# Side-chain swaps in an antibody Fv designed against an IclR helix-turn-helix protein

The target was the IclR helix-turn-helix domain-containing protein from Roseicitreum antarcticum.

Target sequence: MGMERDLGLDVLNPVERDIICALAEIAEGCKTAVRTEQLCAHELLSAVPASSLHRALRGLLTRGWISHPEGRKAGLFMLVR

Starting Fv, with heavy (HC) and light (LC) chains each numbered sequentially: VH: QVQLVESGGGVVQPGRSLRLSCAASGFTFSDYDMHWVRQAPGKGLEWVAVIFYDEGYEYYADSVKGRFTISRDNSKNTLYLQMNSLRAEDTAVYYCAREEEFDGDPFGAIDIWGQGTMVTVSS VL: DIQMTQSPSTLSASVGDRVTITCRASQSVYNLLAWYQQKPGKAPKLLIYKASSLYSGVPLRFSGSGSGTEFTLTISSLQPDDFATYYCQQNYPNGTFGQGTKVEIK

Computed backbone of the complex, before any changes:
């Protein structure tokens, strides 16, 4: 069992967990943040309505699970490790 | 003393427009997602629209898309519903509703409702 | 929009009865479901959020269960104050309600 699985992912709703998983998968091999378009196209998130994706991203930002890499760049997200 | 008070309801002819207002008090309005929910006489609740507290994201039920516009003015603690091209089936009591987040979960539930304002669309 | 179907539409019961109301979603809404109580001429009141979490001030005789597409609201021992109409509402993706279940005195 990896530490990531036990680090409190169970406090997140299923959409939030899918975002974290998608970010981790897309960012693998990437040095930069992930765009909203890449998240929307990801297999885990492609059926998530836009309103729900926005709510989940908002929740993850507020609670510090993800961040914007340059502060004012909407639509770019990275995991806070 | 958290309170939502709707106004602007009335009787209008089909095809006309009406604007509803909801005055919020007793809480920090700009922190909350806000909804309109309607109820036709003798019928169940029907969700109409939501506006998020951040960046003004708005989403609508299929039955009102293209005809209704939800908006908010955080400086006046007021939620609005602009209803265009009204139809008889829009006849209902319209509730202003606040969504609360529980346990930090951005997918909440409505914890505060107004008393509603009646809209009647008839010839 | 997701269809939310409640059953039964009307339920007759006596004080002290165990009452169960079901709600079915046309697709998975995870646990993002709320239950509301409404009395005639009044606005609804929140009972349950996230399928099973009891809202503050709601009596312990109310409970919710389920996830995905099937949900239940249970009143363990019906009281006079519990005669009302009950609605489920999903918050994934947008907030549609079930058609309601009216609980009437037998």
């Amino acid at each position: 069992m990896g530490m990531e699985r036990d680090l409190g992912l169970d406090v997140l709703n299923p959409v939030e967990r899918d975002i974290i998983c998608a970010l981790a998968e897309i960012a693998e091999g990437c040095k930069t943040a992930v765009r909203t378009e890449q998240l929307c196209a990801h297999e885990l998130l492609s059926a998530v309505p836009a309103s729900s994706l926005h709510r989940a991203l908002r929740g993850l930002l507020t609670r510090g699970w993800i961040s914007h890499p340059e502060g004012r760049k909407a639509g770019l997200f990275m995991l806070v490790r | 003393q958290v309170q939502l008070v709707e106004s602007g309801g009335g009787v209008v002819q089909p095809g006309r427009s009406l604007r509803l207002s909801c005055a919020a008090s007793g809480f920090t309005f700009s922190d909350y997602d806000m909804h309109w929910v309607r109820q036709a006489p003798g019928k169940g609740l029907e969700w109409v629209a939501v506006i998020f507290y951040d960046e003004g994201y708005e989403y609508y039920a299929d039955s009102v898309k293209g005809r209704f516009t939800i908006s908010r003015d955080n400086s006046k603690n007021t939620l609005y519903l602009q209803m265009n091209s009204l139809r008889a089936e829009d006849t209902a009591v319209y509730y202003c509703a606040r969504e609360e987040e529980f346990d930090g979960d951005p997918f909440g539930a409505i914890d505060i409702w107004g008393q509603g304002t009646m809209v009647t669309v008839s010839s | 929009d997701i269809q939310m179907t409640q059953s039964p539409s009307t339920l007759s019961a006596s004080v002290g009865d165990r009452v169960t109301i079901t709600c079915r979603a046309s697709q998975s809404v995870y646990n993002l479901l709320a239950w509301y109580q409404q009395k005639p001429g009044k606005a609804p009141k929140l009972l349950i959020y996230k399928a099973s979490s009891l809202y503050s001030g709601v009596p312990l005789r109310f409970s919710g269960s389920g996830s995905g597409t099937e949900f239940t609201l249970t009143i363990s021992s019906l009281q006079p104050d519990d005669f009302a109409t009950y609605y489920c509402q999903q918050n994934y993706p947008n907030g549609t309600f079930g058609q309601g279940t009216k609980v009437e005195i037998k």

All structures and changes in binding described here came from computation, and none was measured.

## The CDR-L1 and CDR-H3 loops

Relative to the starting design, swapping L to Y at position 32 of the LC was predicted to strengthen the association with the target. LC L32, in CDR-L1, had made no lasting contact, whereas the tyrosine packed against target N13 and formed a hydrogen bond with it. Its longer reach and polar hydroxyl probably suited this loop asparagine better than leucine did. Elsewhere, LC N91 gained a hydrogen bond to target R55, while HC F107 lost contact with target A56 and LC P93 lost its backbone hydrogen bond to target S52. This variant became the parent sequence.

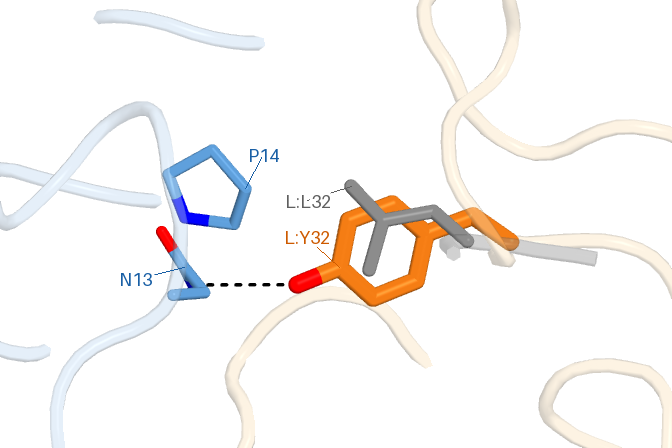
L to Y at LC position 32 beside target N13 and P14, with the old side chain in gray, the new one in orange and target residues in blue. Here and below, any dashes link polar atoms that lie close in one sampled model; some don't hold up in repeat predictions, and the text doesn't count them.

With G to I at HC position 104, the estimated affinity was close to that of the parent sequence. The CDR-H3 glycine had only grazed target R63, and isoleucine packed against it, but the hydrogen bond from LC N91 to target R55 disappeared. Nonpolar contact with a flexible arginine may have been worth little. The swap was not kept.

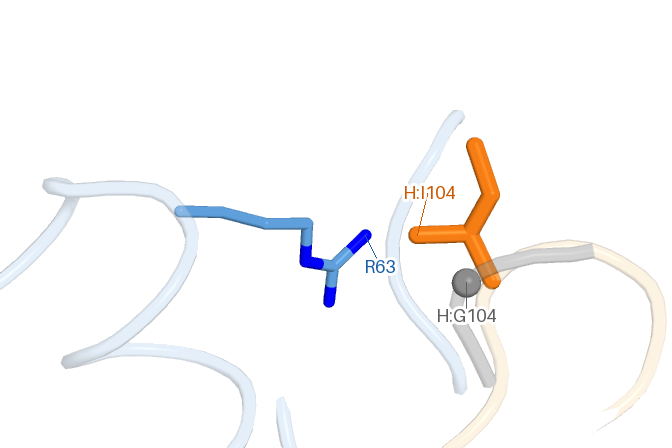
G to I at HC position 104, shown with target R63.

## The aromatic side chain at HC position 52

When F to Q was introduced at HC position 52, the binder's predicted hold on the target loosened greatly. In the parent sequence, this CDR-H2 phenylalanine lay against S51, H54 and R55 on one target helix. The glutamine variant could not be placed reliably on the target, so its contacts were unknown. A flexible amide may have been a poor substitute for the nonpolar ring.

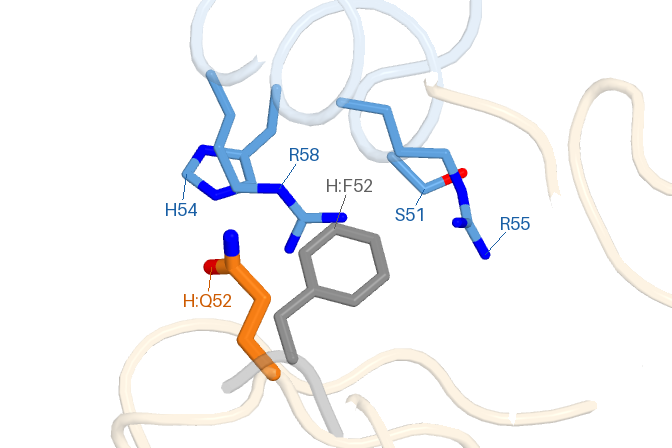
F to Q at HC position 52, laid onto the earlier design's pose, with target S51, H54, R55 and R58.

Swapping F to D at the same position greatly weakened the modelled association relative to the parent sequence. Again, no dependable binding arrangement emerged. Aspartate might in principle have paired with target R55 or R58, but it is short and costly to shield from water, and it offered little surface to replace the ring's packing.

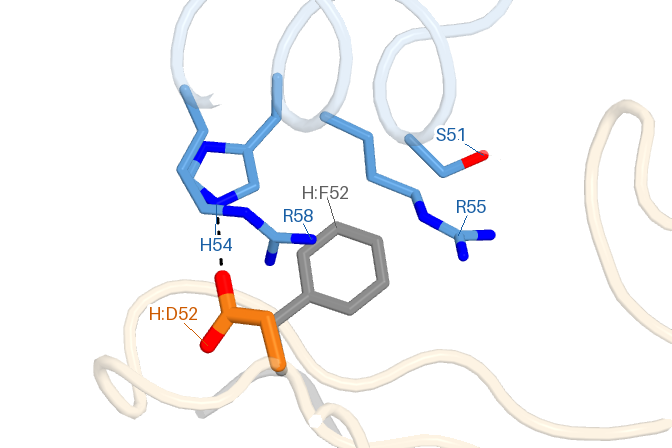
F to D at HC position 52, shown with target S51, H54, R55 and R58.

For F to L at HC position 52, the estimated affinity was far lower than that of the parent sequence, and the binder's placement was uncertain. Leucine preserved the nonpolar character of the site with a smaller, branched side chain. Hydrophobicity alone thus appeared insufficient in this particular parent sequence.

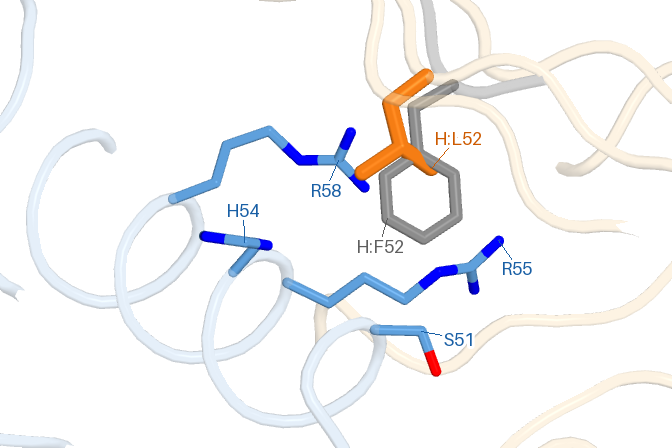
F to L at HC position 52, shown with target S51, H54, R55 and R58.

With T in place of F at HC position 52, the hold on the target was predicted to loosen sharply. This variant also lacked a credible docked structure. Threonine was probably too short to cover the surface that phenylalanine had occupied. None of these swaps was carried forward, and the parent sequence retained HC F52.

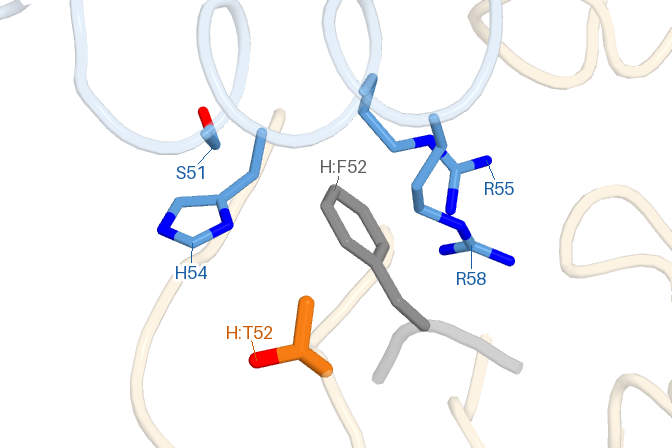
F to T at HC position 52, shown with target S51, H54, R55 and R58.

## The surroundings of target R55

Compared with the parent sequence, F to N at HC position 107 weakened the predicted association. The CDR-H3 phenylalanine had packed against target N13, S52 and R55, linking a loop to the neighbouring helix, while asparagine only brushed R55. Hydrogen bonds from HC D105 to target N13 and from LC N91 to target R55 were also lost. The ring therefore seemed both to fill space and to steady nearby polar contacts, and it was retained.

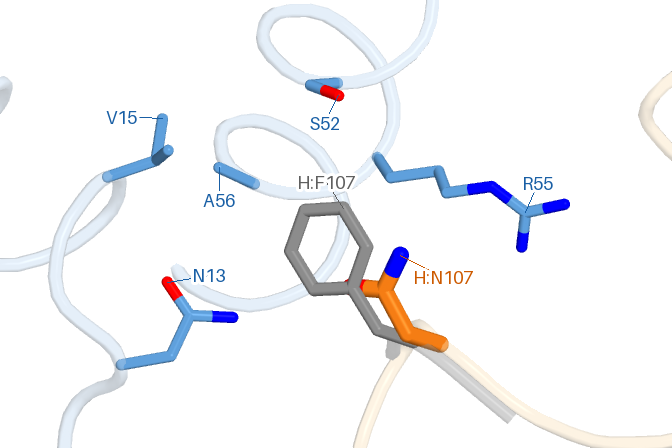
F to N at HC position 107, shown with target N13, V15, S52, R55 and A56.

The variant with D to K at HC position 33 had a far lower estimated affinity than the parent sequence. The CDR-H1 aspartate had formed salt bridges with target R55 and R58, and the lysine variant yielded no trustworthy complex. The likely cause was charge reversal, which removed the arginines' partner and put another positive group beside them. The swap was discarded.

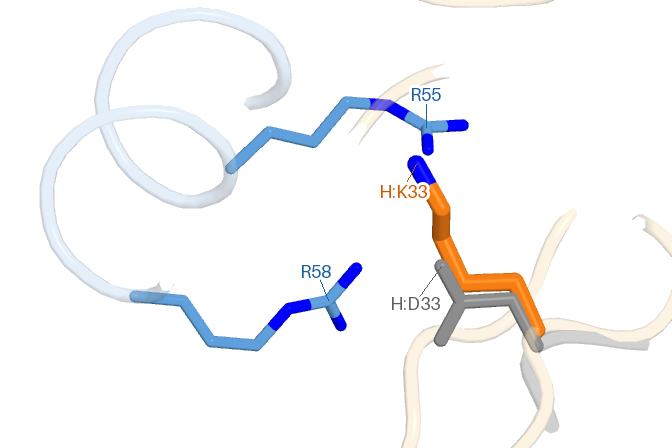
D to K at HC position 33, laid onto the earlier design's pose, with target R55 and R58.

## The helix end around target S51

With P to D at LC position 93, the binder's hold was predicted to tighten. The CDR-L3 proline had packed against target P49 and made a backbone hydrogen bond to target S51. Aspartate kept the packing and hydrogen-bonded to S51 through its side chain. LC Y92 also gained a backbone hydrogen bond to target S52, although LC N91 lost its bond to target R55. A carboxylate is a good acceptor for serine and is often favored near the start of a helix, which may explain the gain. The new parent sequence carried LC Y32 and LC D93.

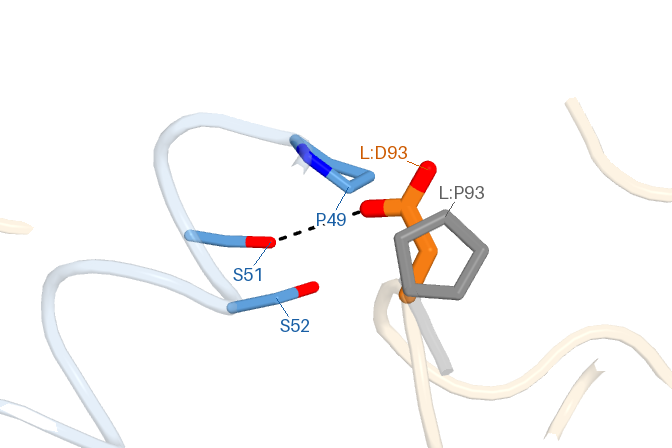
P to D at LC position 93, shown with target P49, S51 and S52.

Swapping Y to S at HC position 59 left the computed association essentially unchanged from the parent sequence. The CDR-H2 tyrosine had rested against target S51, whereas serine made no persistent contact. The rest of the loop adjusted: HC F52 packed against target R58, HC Y53 hydrogen-bonded to target T62, and HC Y57 bonded to the backbone of target S51. HC D54 lost its hydrogen bond to target H54 and its salt bridge with target R58. These gains and losses may have cancelled, and the swap was not adopted.

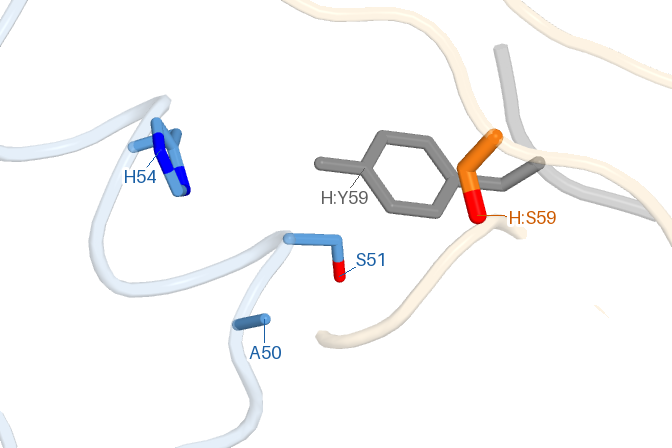
Y to S at HC position 59, shown with target A50, S51 and H54.

## HC contacts along the target helix

A variant combining Y to I at HC position 53 with P to E at HC position 106 had an estimated affinity close to that of the parent sequence. Isoleucine packed against target R58, as the CDR-H2 tyrosine had. In CDR-H3, glutamate preserved the proline's packing against target E16 and R55 and its backbone hydrogen bond to R55, but contacted target A56 instead of G59. It added a hydrogen bond to target N13 and a salt bridge with target R63, while bringing its negative charge close to target E16. That repulsion may have offset the new bonds, although the effects of the swaps could not be separated. Neither was kept.

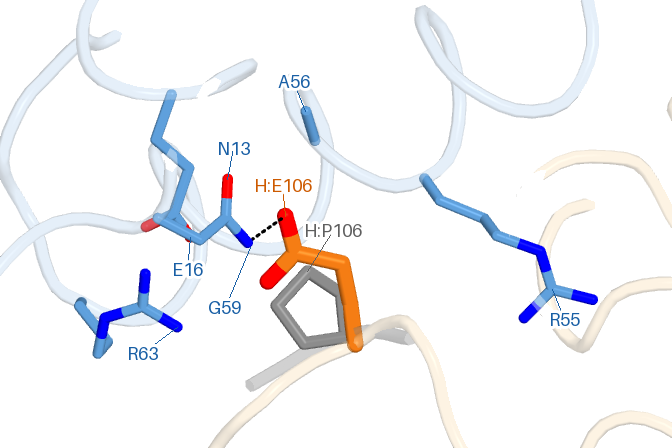
P to E at HC position 106, shown with target N13, E16, R55, A56, G59 and R63.

When F to L at HC position 52 was tried in the parent sequence containing LC D93, the predicted hold on the target stayed about the same. Leucine packed against target H54 and R55, just as phenylalanine did in this background. The same swap had been very damaging before LC D93 was present, so the added anchoring around target S51 and S52 may have reduced the dependence on the ring. The parent sequence kept HC F52.

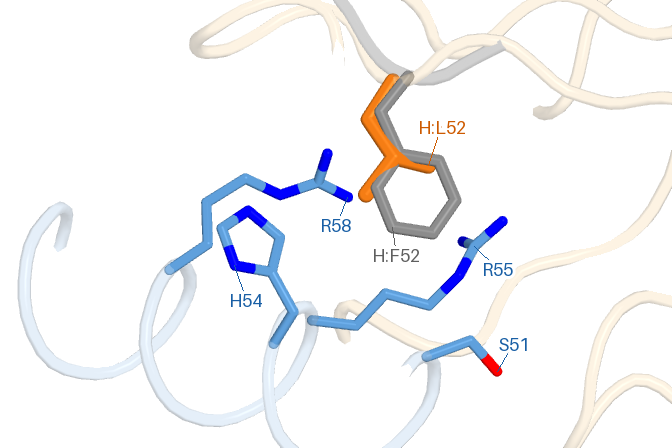
F to L at HC position 52, shown with target S51, H54, R55 and R58.

## The CDR-L3 and CDR-H2 loops

Together, Y to T at HC position 57 and Y to F at LC position 92 did not appreciably alter the modelled association relative to the parent sequence. The HC tyrosine had packed against target H54, which threonine scarcely reached. The LC phenylalanine reproduced the tyrosine's packing against target V15, P49 and S52 and its backbone hydrogen bond to S52. The result suggested that neither the HC 57 ring nor the LC 92 hydroxyl was essential. The parent sequence was unchanged.

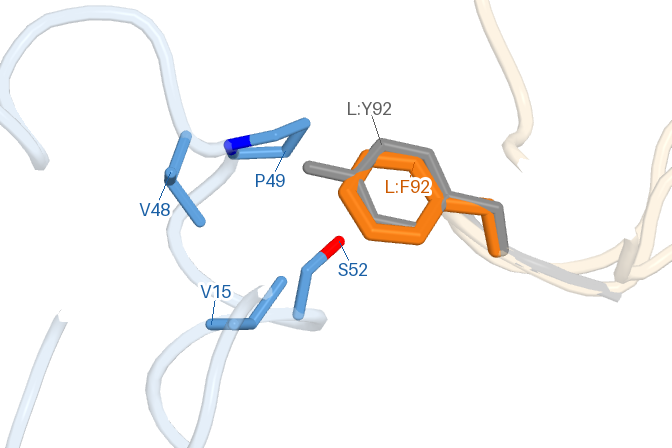
Y to F at LC position 92, shown with target V15, V48, P49 and S52.

For Y to H at LC position 92, the estimated affinity was far below that of the parent sequence. Histidine kept the contact with target P49 and the backbone bond to target S52, and added a side-chain hydrogen bond to S52, but it no longer packed against target V15 or S52. HC P106 lost contact with target E16, and LC D93 lost its hydrogen bond to target S51. New packing of HC F107 on target A56 and of LC Y32 on target N13 did not compensate. Since phenylalanine had been tolerated, the partly nonpolar patch probably required a larger, more hydrophobic ring than histidine's. The swap was dropped.

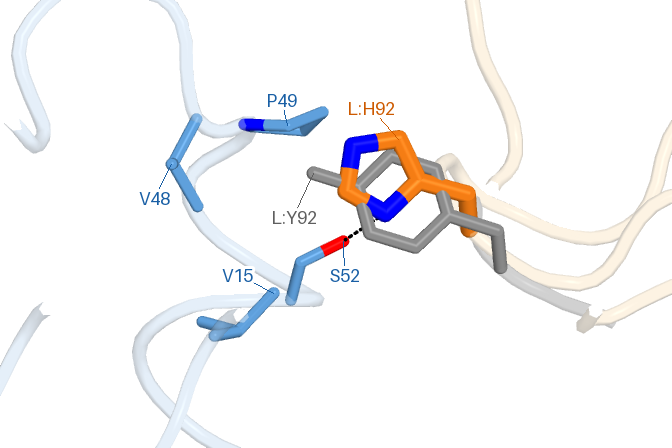
Y to H at LC position 92, shown with target V15, V48, P49 and S52.

With N to F at LC position 94, the binder was expected to hold the target about as firmly as the parent sequence did. The CDR-L3 asparagine had hydrogen-bonded to target S51, while phenylalanine made only glancing contact with target S51 and R55. R55 changed partners, gaining backbone hydrogen bonds from LC N91 and LC Y92 but losing its salt bridges with HC D33 and HC E99 and its bond to the HC P106 backbone. The contacts did not readily explain why so large a rearrangement had so little effect. The swap was not retained.

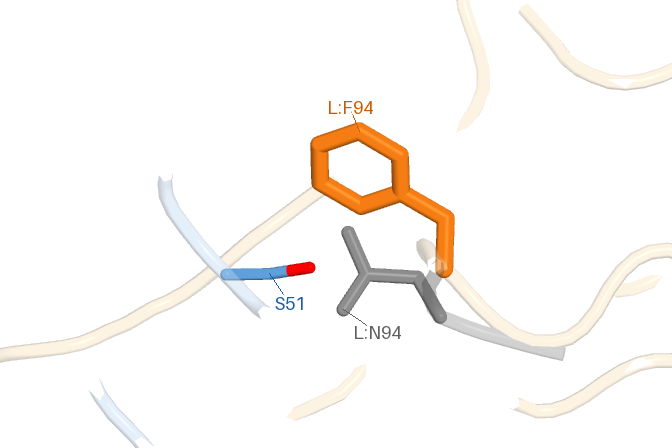
N to F at LC position 94, shown with target S51.

Relative to the parent sequence, D to T at HC position 54 combined with N to R at LC position 94 strengthened the predicted association. The CDR-H2 aspartate had made a hydrogen bond to target H54 and a salt bridge with target R58, whereas threonine simply packed against R58. The LC arginine gave up the asparagine's hydrogen bond and hardly met target S51. The new contacts arose elsewhere: HC Y59 packed against target A50 and hydrogen-bonded to target H54, and the HC P106 backbone bonded to target R58. The gain may therefore have come from neighbouring residues settling into better positions, and it could not be assigned to either swap alone. Both were carried forward.

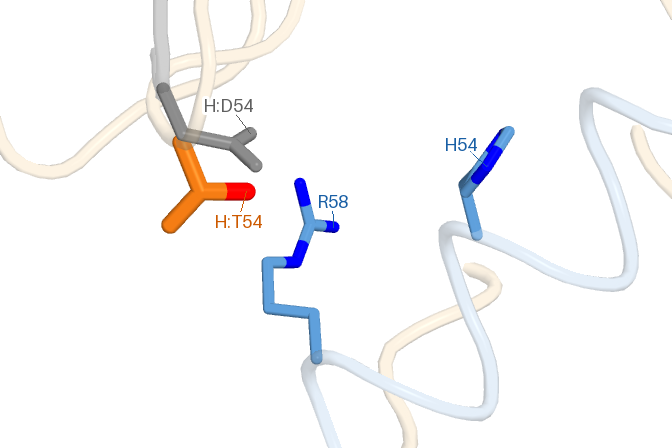
D to T at HC position 54, shown with target H54 and R58.

## Requirements of the target surface

The best design overall carried HC T54, LC Y32, LC D93 and LC R94. Its predicted binding was far better than that of the starting design, and its interface was modelled with confidence.

Final Fv sequence: VH: QVQLVESGGGVVQPGRSLRLSCAASGFTFSDYDMHWVRQAPGKGLEWVAVIFYTEGYEYYADSVKGRFTISRDNSKNTLYLQMNSLRAEDTAVYYCAREEEFDGDPFGAIDIWGQGTMVTVSS VL: DIQMTQSPSTLSASVGDRVTITCRASQSVYNYLAWYQQKPGKAPKLLIYKASSLYSGVPLRFSGSGSGTEFTLTISSLQPDDFATYYCQQNYDRGTFGQGTKVEIK

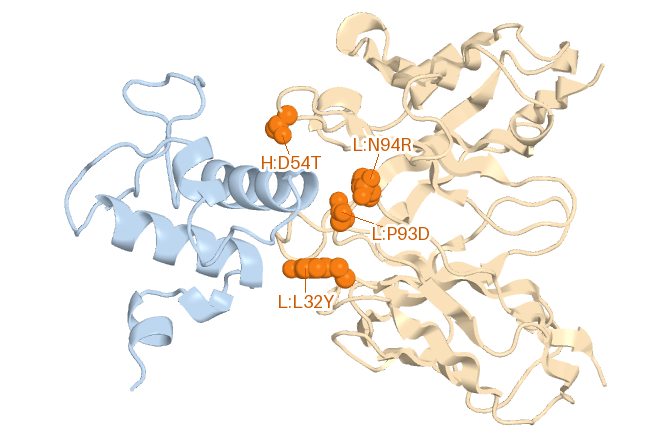
The whole final complex, with the target in pale blue, the binder in pale orange and the side chains that differ from the start as orange spheres.

The predictions favored an acidic surface facing target R55 and R58. In the final model, HC D33 paired with both arginines, HC E99 with R55 and HC E101 with R58, supported by hydrogen bonds from the HC P106 backbone and LC N91. Not every acid was needed, as HC position 54 accepted threonine.

Around these charges, the models favored bulky, largely nonpolar side chains: phenylalanine at HC position 107 against target N13, S52 and R55, and tyrosine or phenylalanine at LC position 92 against target V15, P49 and S52. Phenylalanine was the safest choice at HC position 52, where leucine was tolerated only once LC D93 was present. Aspartate at LC position 93 suited target S51. Tyrosine was favored at LC position 32, although its contact with target N13 did not persist in the final model. HC positions 53, 57, 59 and 104 appeared more permissive.

The predictions argued against a positive charge at HC position 33, small or polar side chains at HC positions 52 and 107, and histidine at LC position 92. They favored preserving nonpolar packing over trading it for an extra hydrogen bond.